Fitting a Minibinder to the Rice Protein Os08g0440100

The site on Os08g0440100, a protein from Oryza, poses a problem of mixed chemistry. Hydrophobic side chains spread across a loop, a strand and a helix, with charged and polar groups close by. A binder must cover the oily surface without stripping water from polar groups that it cannot partner.

The target sequence is: MKVVRNLDLERYMGRWYEIACFPSRFQPRDGTNTRATYTLAGDGAVKVLNETWTDGRRGHIEGTAYRADPVSDEAKLKVKFYVPPFLPIFPVVGDYWVLHVDDAYSYALVGQPSLNYLWILCRQPHMDEEVYGQLVERAKEEGYDVSKLKKTAHPDPPPETEQSAGDRGVWWIKSLFGR

The starting minibinder, 63 residues long, is: GGFNEEVDIDKLKTDEDVIKFFRPRLAILKKKKNSSEETKEFIKKLKKIFKENGLDELVEQLD

Co-folded model of the target and the binder:
């Protein structure tokens, strides 16, 4: 699987909106306005904030990303988070491989070696259909079953709701346990 | 045990994977059951999954 070489991590930081992904236990099936915010920490690690809205409520998960091999020029990262996300005692790790990013760092295709996870990301909550089709074709060339992609809705503004102590955990519990 | 060990998310795809992940971690999880409302709700759901799979001994370990 080909990945980006010499990814400029500083340019990769900031907010990315999820245009589409493969459904998984780590994201709600009914999530809207899904986005990630990446921030460089002083130690060179990347702070990860993932947000989504379910049933009109904002949920979020925090994690840390780092290079899988610090001496490699390949854009192969690990993302560490906790299960459940609100108890920082049971760490899990996923692969985060940047398969494509455009010269302006406006679009990204992210996968991982098992072909079980795929994300199409953009700096805006929408994407030109021609660009989307190019990213889907690239994923297909890498062996992904692109029929699994589900586009993420981005209503504007995000649904209003009260934040509760349970929002971060409730949607994630549903995703993990198949409810 | 030493449950700071990082587990690959590809090992948490199925319900059986989730049960296998938490089975050795129940003592630590029990100590945290009153740490937040999210944790209480999580433990209730986990007990339900254990009960539905005939694993009453795991439910009791979280009591």
């Amino acid at each position: 699987m080909k990945v980006v070489r010499n990814l400029d991590l500083e340019r990769y930081m900031g907010r990315w909106y999820e245009i589409a992904c493969f459904p998984s236990r780590f994201q709600p099936r009914d999530g809207t306005n899904t986005r990630a915010t990446y921030t460089l920490a002083g130690d060179g690690a990347v702070k990860v904030l993932n947000e989504t809205w379910t049933d009109g409520r904002r949920g979020h998960i925090e994690g840390t990303a780092y290079r899988a091999d610090p001496v490699s020029d390949e854009a192969k990262l690990k993302v560490k988070f906790y299960v459940p996300p609100f108890l920082p005692i049971f760490p899990v790790v996923g692969d985060y491989w940047v398969l494509h990013v455009d010269d302006a760092y406006s679009y990204a295709l992210v996968g991982q070696p098992s072909l079980n996870y795929l994300w199409i990301l953009c700096r805006q909550p929408h994407m030109d259909e021609e660009v989307y089709g190019q990213l889907v074709e690239r994923a297909k060339e890498e062996g992904y079953d692109v029929s699994k992609l589900k586009k993420t809705a981005h209503p504007d503004p995000p649904p209003e709701t009260e934040q509760s102590a349970g929002d971060r955990g409730v949607w994630w519990i549903k995703s993990l346990f198949g409810r | 045990g030493g449950f700071n060990e990082e587990v690959d998310i590809d090992k948490l795809k199925t319900d059986e994977d989730v049960i296998k992940f938490f089975r050795p971690r129940l003592a630590i999880l029990k100590k945290k059951k009153n740490s937040s409302e999210e944790t209480k709700e999580f433990i209730k759901k986990l007990k339900k999954i254990f009960k539905e799979n005939g694993l009453d001994e795991l439910v009791e370990q979280l009591d």

All structures here are modeled, so every effect on binding is a prediction rather than a measurement. Each round makes several swaps in the template, the best design so far. Swaps always refer to the binder, and target residues are identified as such.

1. After D15->S, I28->F, L29->H and E38->K, the binder shows a large predicted loss in affinity relative to the template. D15 had formed a salt bridge with target R25, while I28 and L29 covered target F90 and E38 met target F86. The variant has no reliable pose, so the removed charge and the polar histidine are only possible causes.

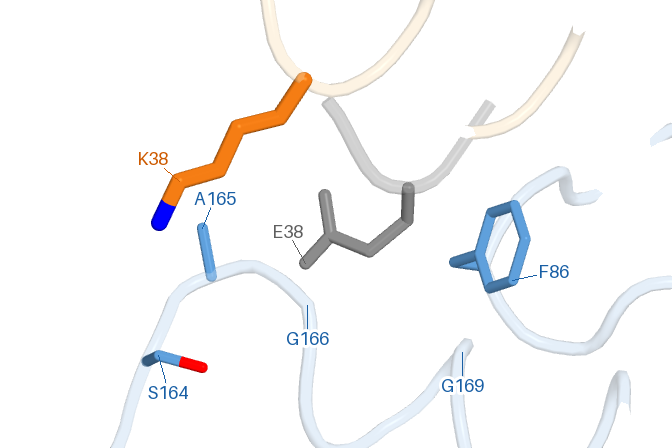
E38->K near target F86 and A165, with the variant laid onto the template's pose, the old side chain gray, the new one orange and target residues blue. Throughout, dashed lines are the polar contacts of just the one model drawn; the text goes by what most predictions agree on, which may be fewer bonds.

2. Where N4->F, L12->H, I28->L and K45->L are made, predicted affinity falls steeply. In the template, L12 rests against target F26 and V92, and K45 against target I173 and F177. Histidine may suit the first of these oily patches poorly, but the new contacts are too uncertain to tell.

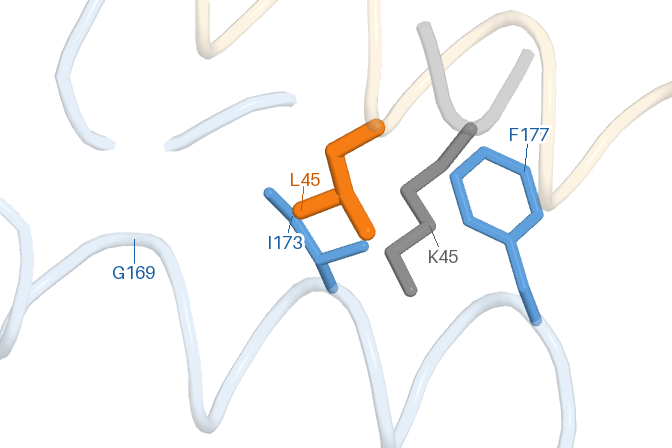
K45->L near target I173 and F177, with the variant laid onto the template's pose.

3. The variant with E6->D, V18->L, F22->Y and E38->I is predicted to bind far worse than the template. E6 had paired with target K80, and F22 had touched target V83 and F90. Aspartate shortens the acid's reach and tyrosine adds a polar hydroxyl. Either could matter, though no dependable pose emerges.

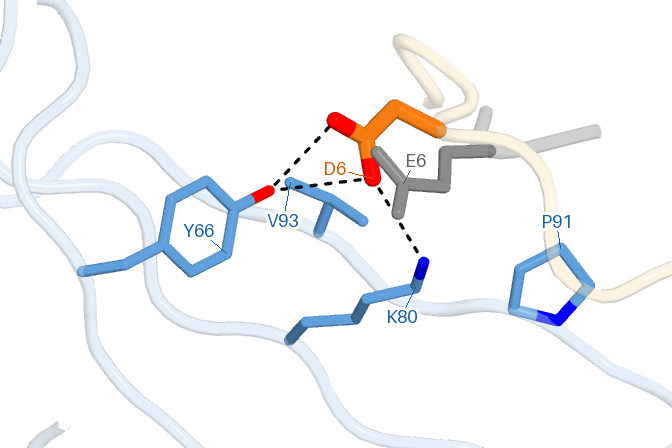
E6->D with target Y66, K80, P91 and V93.

4. After D10->W, F22->V, K32->S and T39->M, a large loss in affinity is expected. D10 had made hydrogen bonds to target Q112, S114 and N116, a network that bulky tryptophan is unlikely to reproduce. Valine at 22 also offers less surface to target V83 and F90. The variant cannot be placed with confidence.

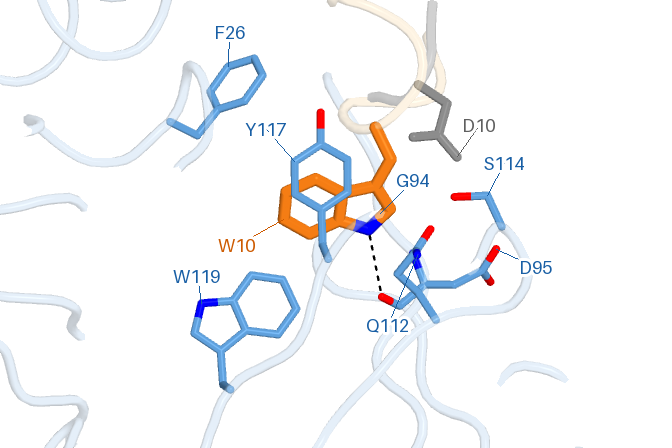
D10->W with target D95, Q112, S114 and Y117.

5. Where E6->H, D8->A, K32->Y and F42->V are made, computed affinity drops sharply. F42 had bridged target loop residues P84 and F86 and target helix residues W172, I173 and F177. Valine is probably too small for that span, and target K80 also loses its acidic partner. The new pose remains unresolved.

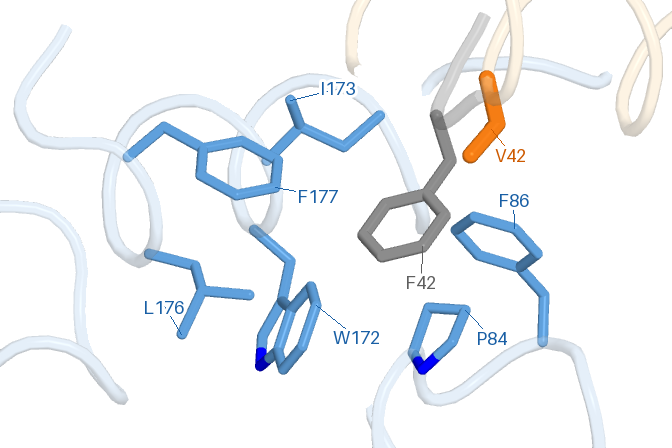
F42->V near target P84, F86, W172 and F177, with the variant laid onto the template's pose.

6. The variant with F42->Y and N53->E is predicted to bind worse than the template. The binder shifts, and Y42 meets target F86 and L87, leaving target P84 and the helix. E53 gains a salt bridge with target R179, but K13 loses target N116 and F22 loses target V83. The new contacts apparently fail to repay these losses.

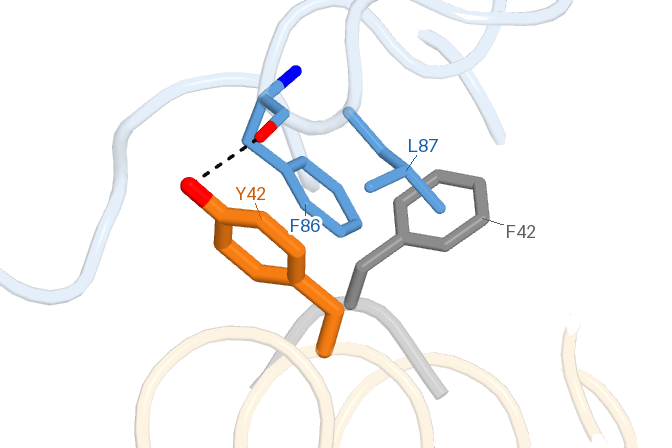
F42->Y beside target F86 and L87, with the old binder laid onto the new pose.

7. After D8->Y, T14->Y, K32->V and S36->Y, modeled affinity shows a large loss. T14 and S36 had only grazed the target, whereas K32 lay along target L87 and I89. The added rings may crowd the interface, or valine may reach too little of it, but there is no trustworthy pose to check.

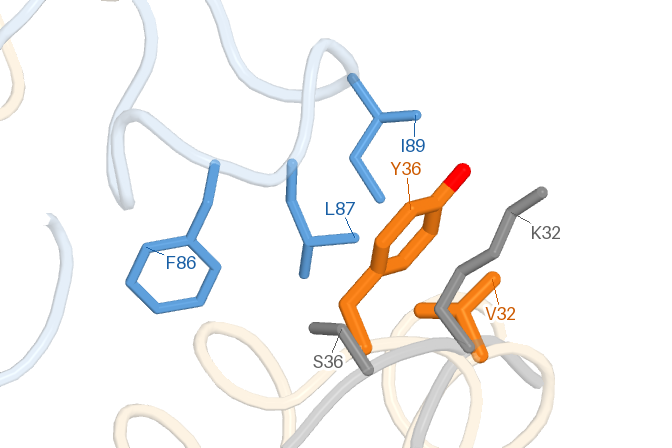
S36->Y and K32->V near target F86, L87 and I89, with the variant laid onto the template's pose.

8. Where E5->Y and D8->V are made, predicted affinity falls far below the template's. E5 had merely brushed target P91, and D8 sat near the like charge of target D95. Removing that repulsion might seem helpful, so the old contacts do not explain the result, and the new ones are uncertain.

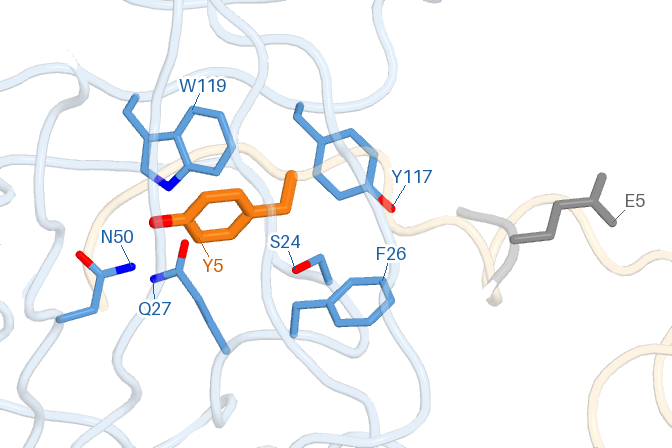
E5->Y with target F26, Q27 and Y117, with the variant laid onto the template's pose.

9. The variant with E5->L and E38->A is expected to bind far worse. E38 had touched target F86 and A165, and alanine offers less surface there. That modest change hardly explains so large a loss, and no credible pose is found.

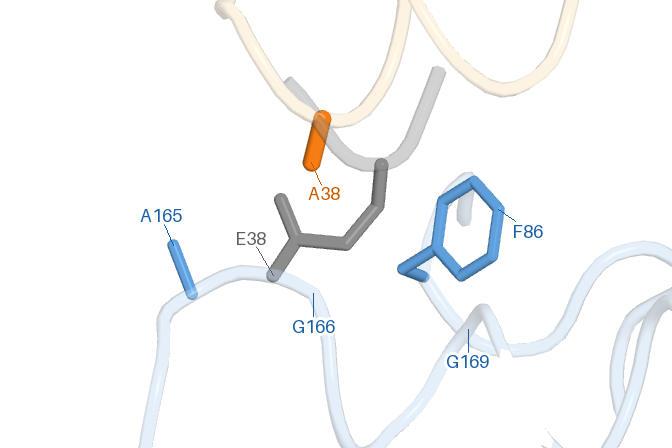
E38->A near target F86 and A165, with the variant laid onto the template's pose.

10. After E5->D, E6->W, L29->H and L46->V, the binder shows a large computed loss in affinity. Tryptophan cannot keep the salt bridge to target K80, histidine replaces a hydrophobic partner of target F90, and valine shortens one of target F177. With the pose unsettled, the blame cannot be divided.

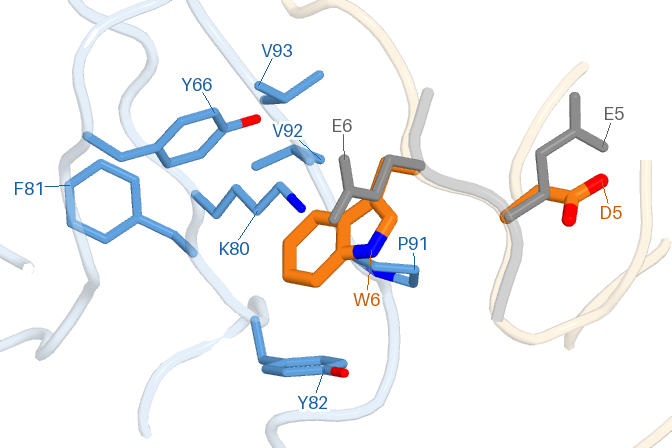
E6->W and E5->D with target K80, P91 and V93.

11. Where I9->F, L29->Y, F42->A and K45->M are made, predicted affinity plunges. I9 had nestled among target F26, F81, V92 and Y117, where phenylalanine may fit poorly. Alanine at 42 also removes the ring between the target's loop and helix. Both explanations are tentative, since the variant has no clear placement.

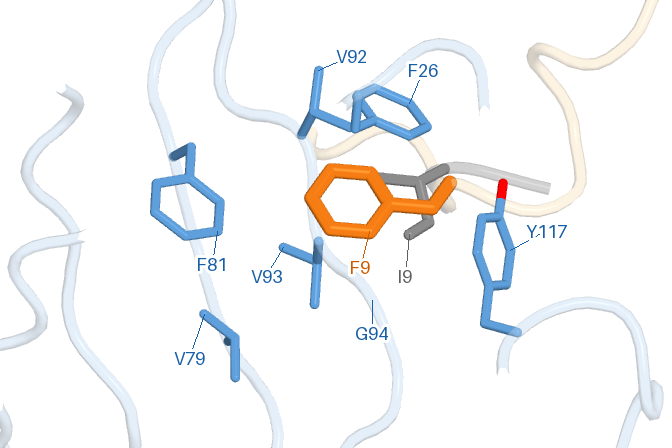
I9->F among target F26, F81, V92 and Y117.

12. The variant with F3->L, K13->Q, F22->W and E38->K is predicted to bind better and becomes the template. W22 presents a larger ring to target V83 and F90, Q13 moves a hydrogen bond from target N116 to Y117, and K38 still meets target F86. Elsewhere, K45 gains a salt bridge with target D167, while F42 loses target F177. Fuller hydrophobic contact at 22 may help, but no swap is isolated. E38->K also appeared in round 1, so a losing combination need not condemn each member.

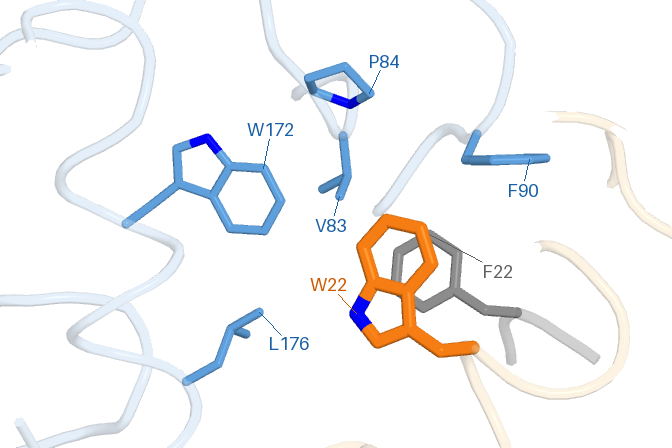
F22->W with target V83, P84, F90, W172 and L176.

13. After K11->S and K32->M, the binder shows a predicted gain in affinity, and both swaps are kept. Position 11 has no lasting target contact before or after. M32 touches target L87, plausibly suiting that oily neighbor by offering a long chain without lysine's charge. L3 gains target F90 and L29 gains target P84, although I9 loses target Y117 and W22 loses target F90.

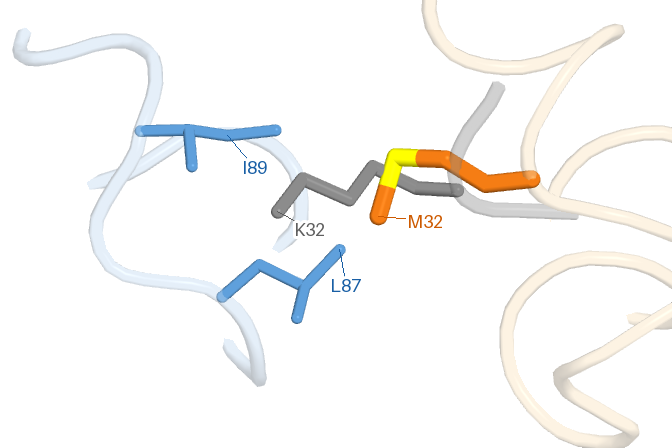
K32->M beside target L87 and I89.

14. Where E5->K, I28->V, K33->E and K45->E are made, modeled affinity climbs, and all four enter the template. Position 5 still skims target P91, 28 meets target F90, 45 meets target V170, and 33 has no steady partner. These unchanged contacts do not explain the gain, though the redistribution of charge might contribute.

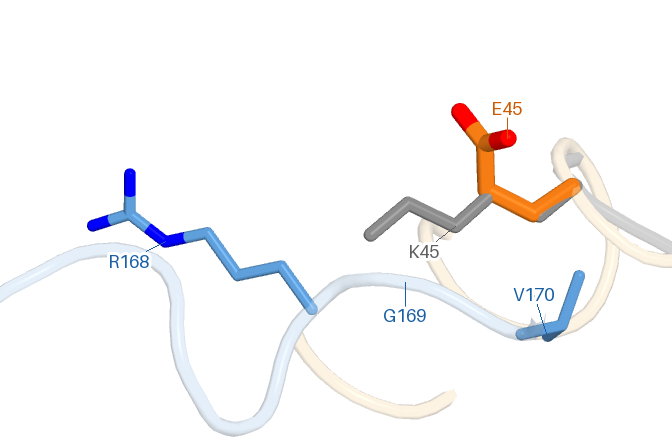
K45->E near target R168, G169 and V170, with the old binder laid onto the new pose.

15. The variant with V7->S, I9->M, R25->K and K38->E is predicted to bind far worse than the template. The binder shifts: position 7 loses its backbone hydrogen bonds to target P91 and V93, D8 pairs with target V93, and E6 loses its salt bridge to target K80. M9 reaches target F26 and Y117, and E38 pairs with target R168, but the disturbed backbone pairing seems to outweigh these gains.

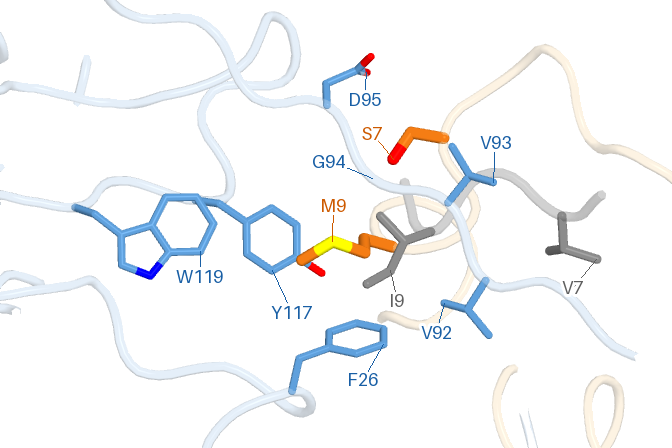
I9->M and V7->S with target F26, V92, V93 and Y117.

16. After K5->V and V28->A, the binder shows a predicted loss in affinity, and the template stands. Position 5 remains marginal, while A28 scarcely reaches target F90, which valine had contacted. Lost hydrophobic contact is the likelier cause, although the swaps are not tested separately.

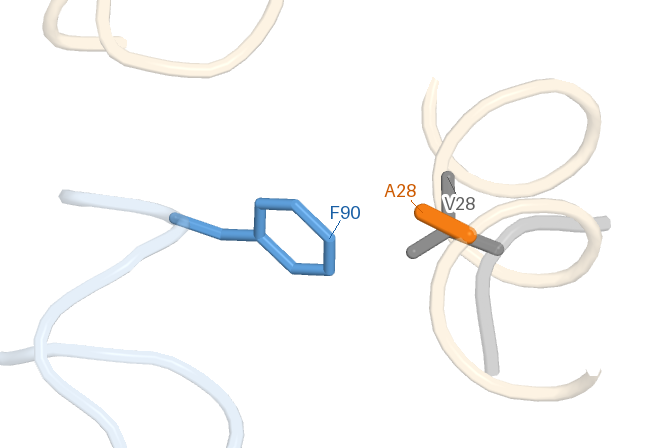
V28->A beside target F90.

The best design is the template from round 14, which also carries the swaps of rounds 12 and 13. It has a confidently modeled interface and is predicted to bind far better than the start. Its sequence is: GGLNKEVDIDSLQTDEDVIKFWRPRLAVLKKMENSSEKTKEFIKELKKIFKENGLDELVEQLD

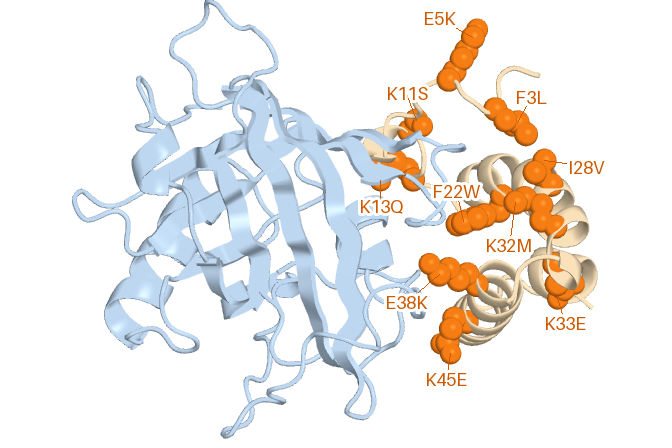
The final complex, with the target pale blue, the binder pale orange and side chains that differ from the start as orange spheres.

The predictions favor a binder whose loop pairs backbone to backbone with target P91 and V93, through the branched hydrophobic residues V7 and I9. Acids flank this pairing: E6 reaches target K80, and D10 forms hydrogen bonds with target S114 and N116.

On the binder's helices, the predictions favor broad nonpolar coverage. F21 meets target V92, W22 meets target V83 and F177, and F42 meets target P84 and F86. Binder R25, V28 and L29 surround target F90, while M32 covers target L87 and I49 meets target I173. Long charged side chains are accommodated at 38 and 45.

The changes to avoid are those that disturb the backbone pairing, replace the acids at 6 and 10, put polar rings at 29, trim 28 to alanine, or shrink or hydroxylate F42. Each was tried only alongside other swaps, so these cautions describe patterns in the predictions rather than isolated effects.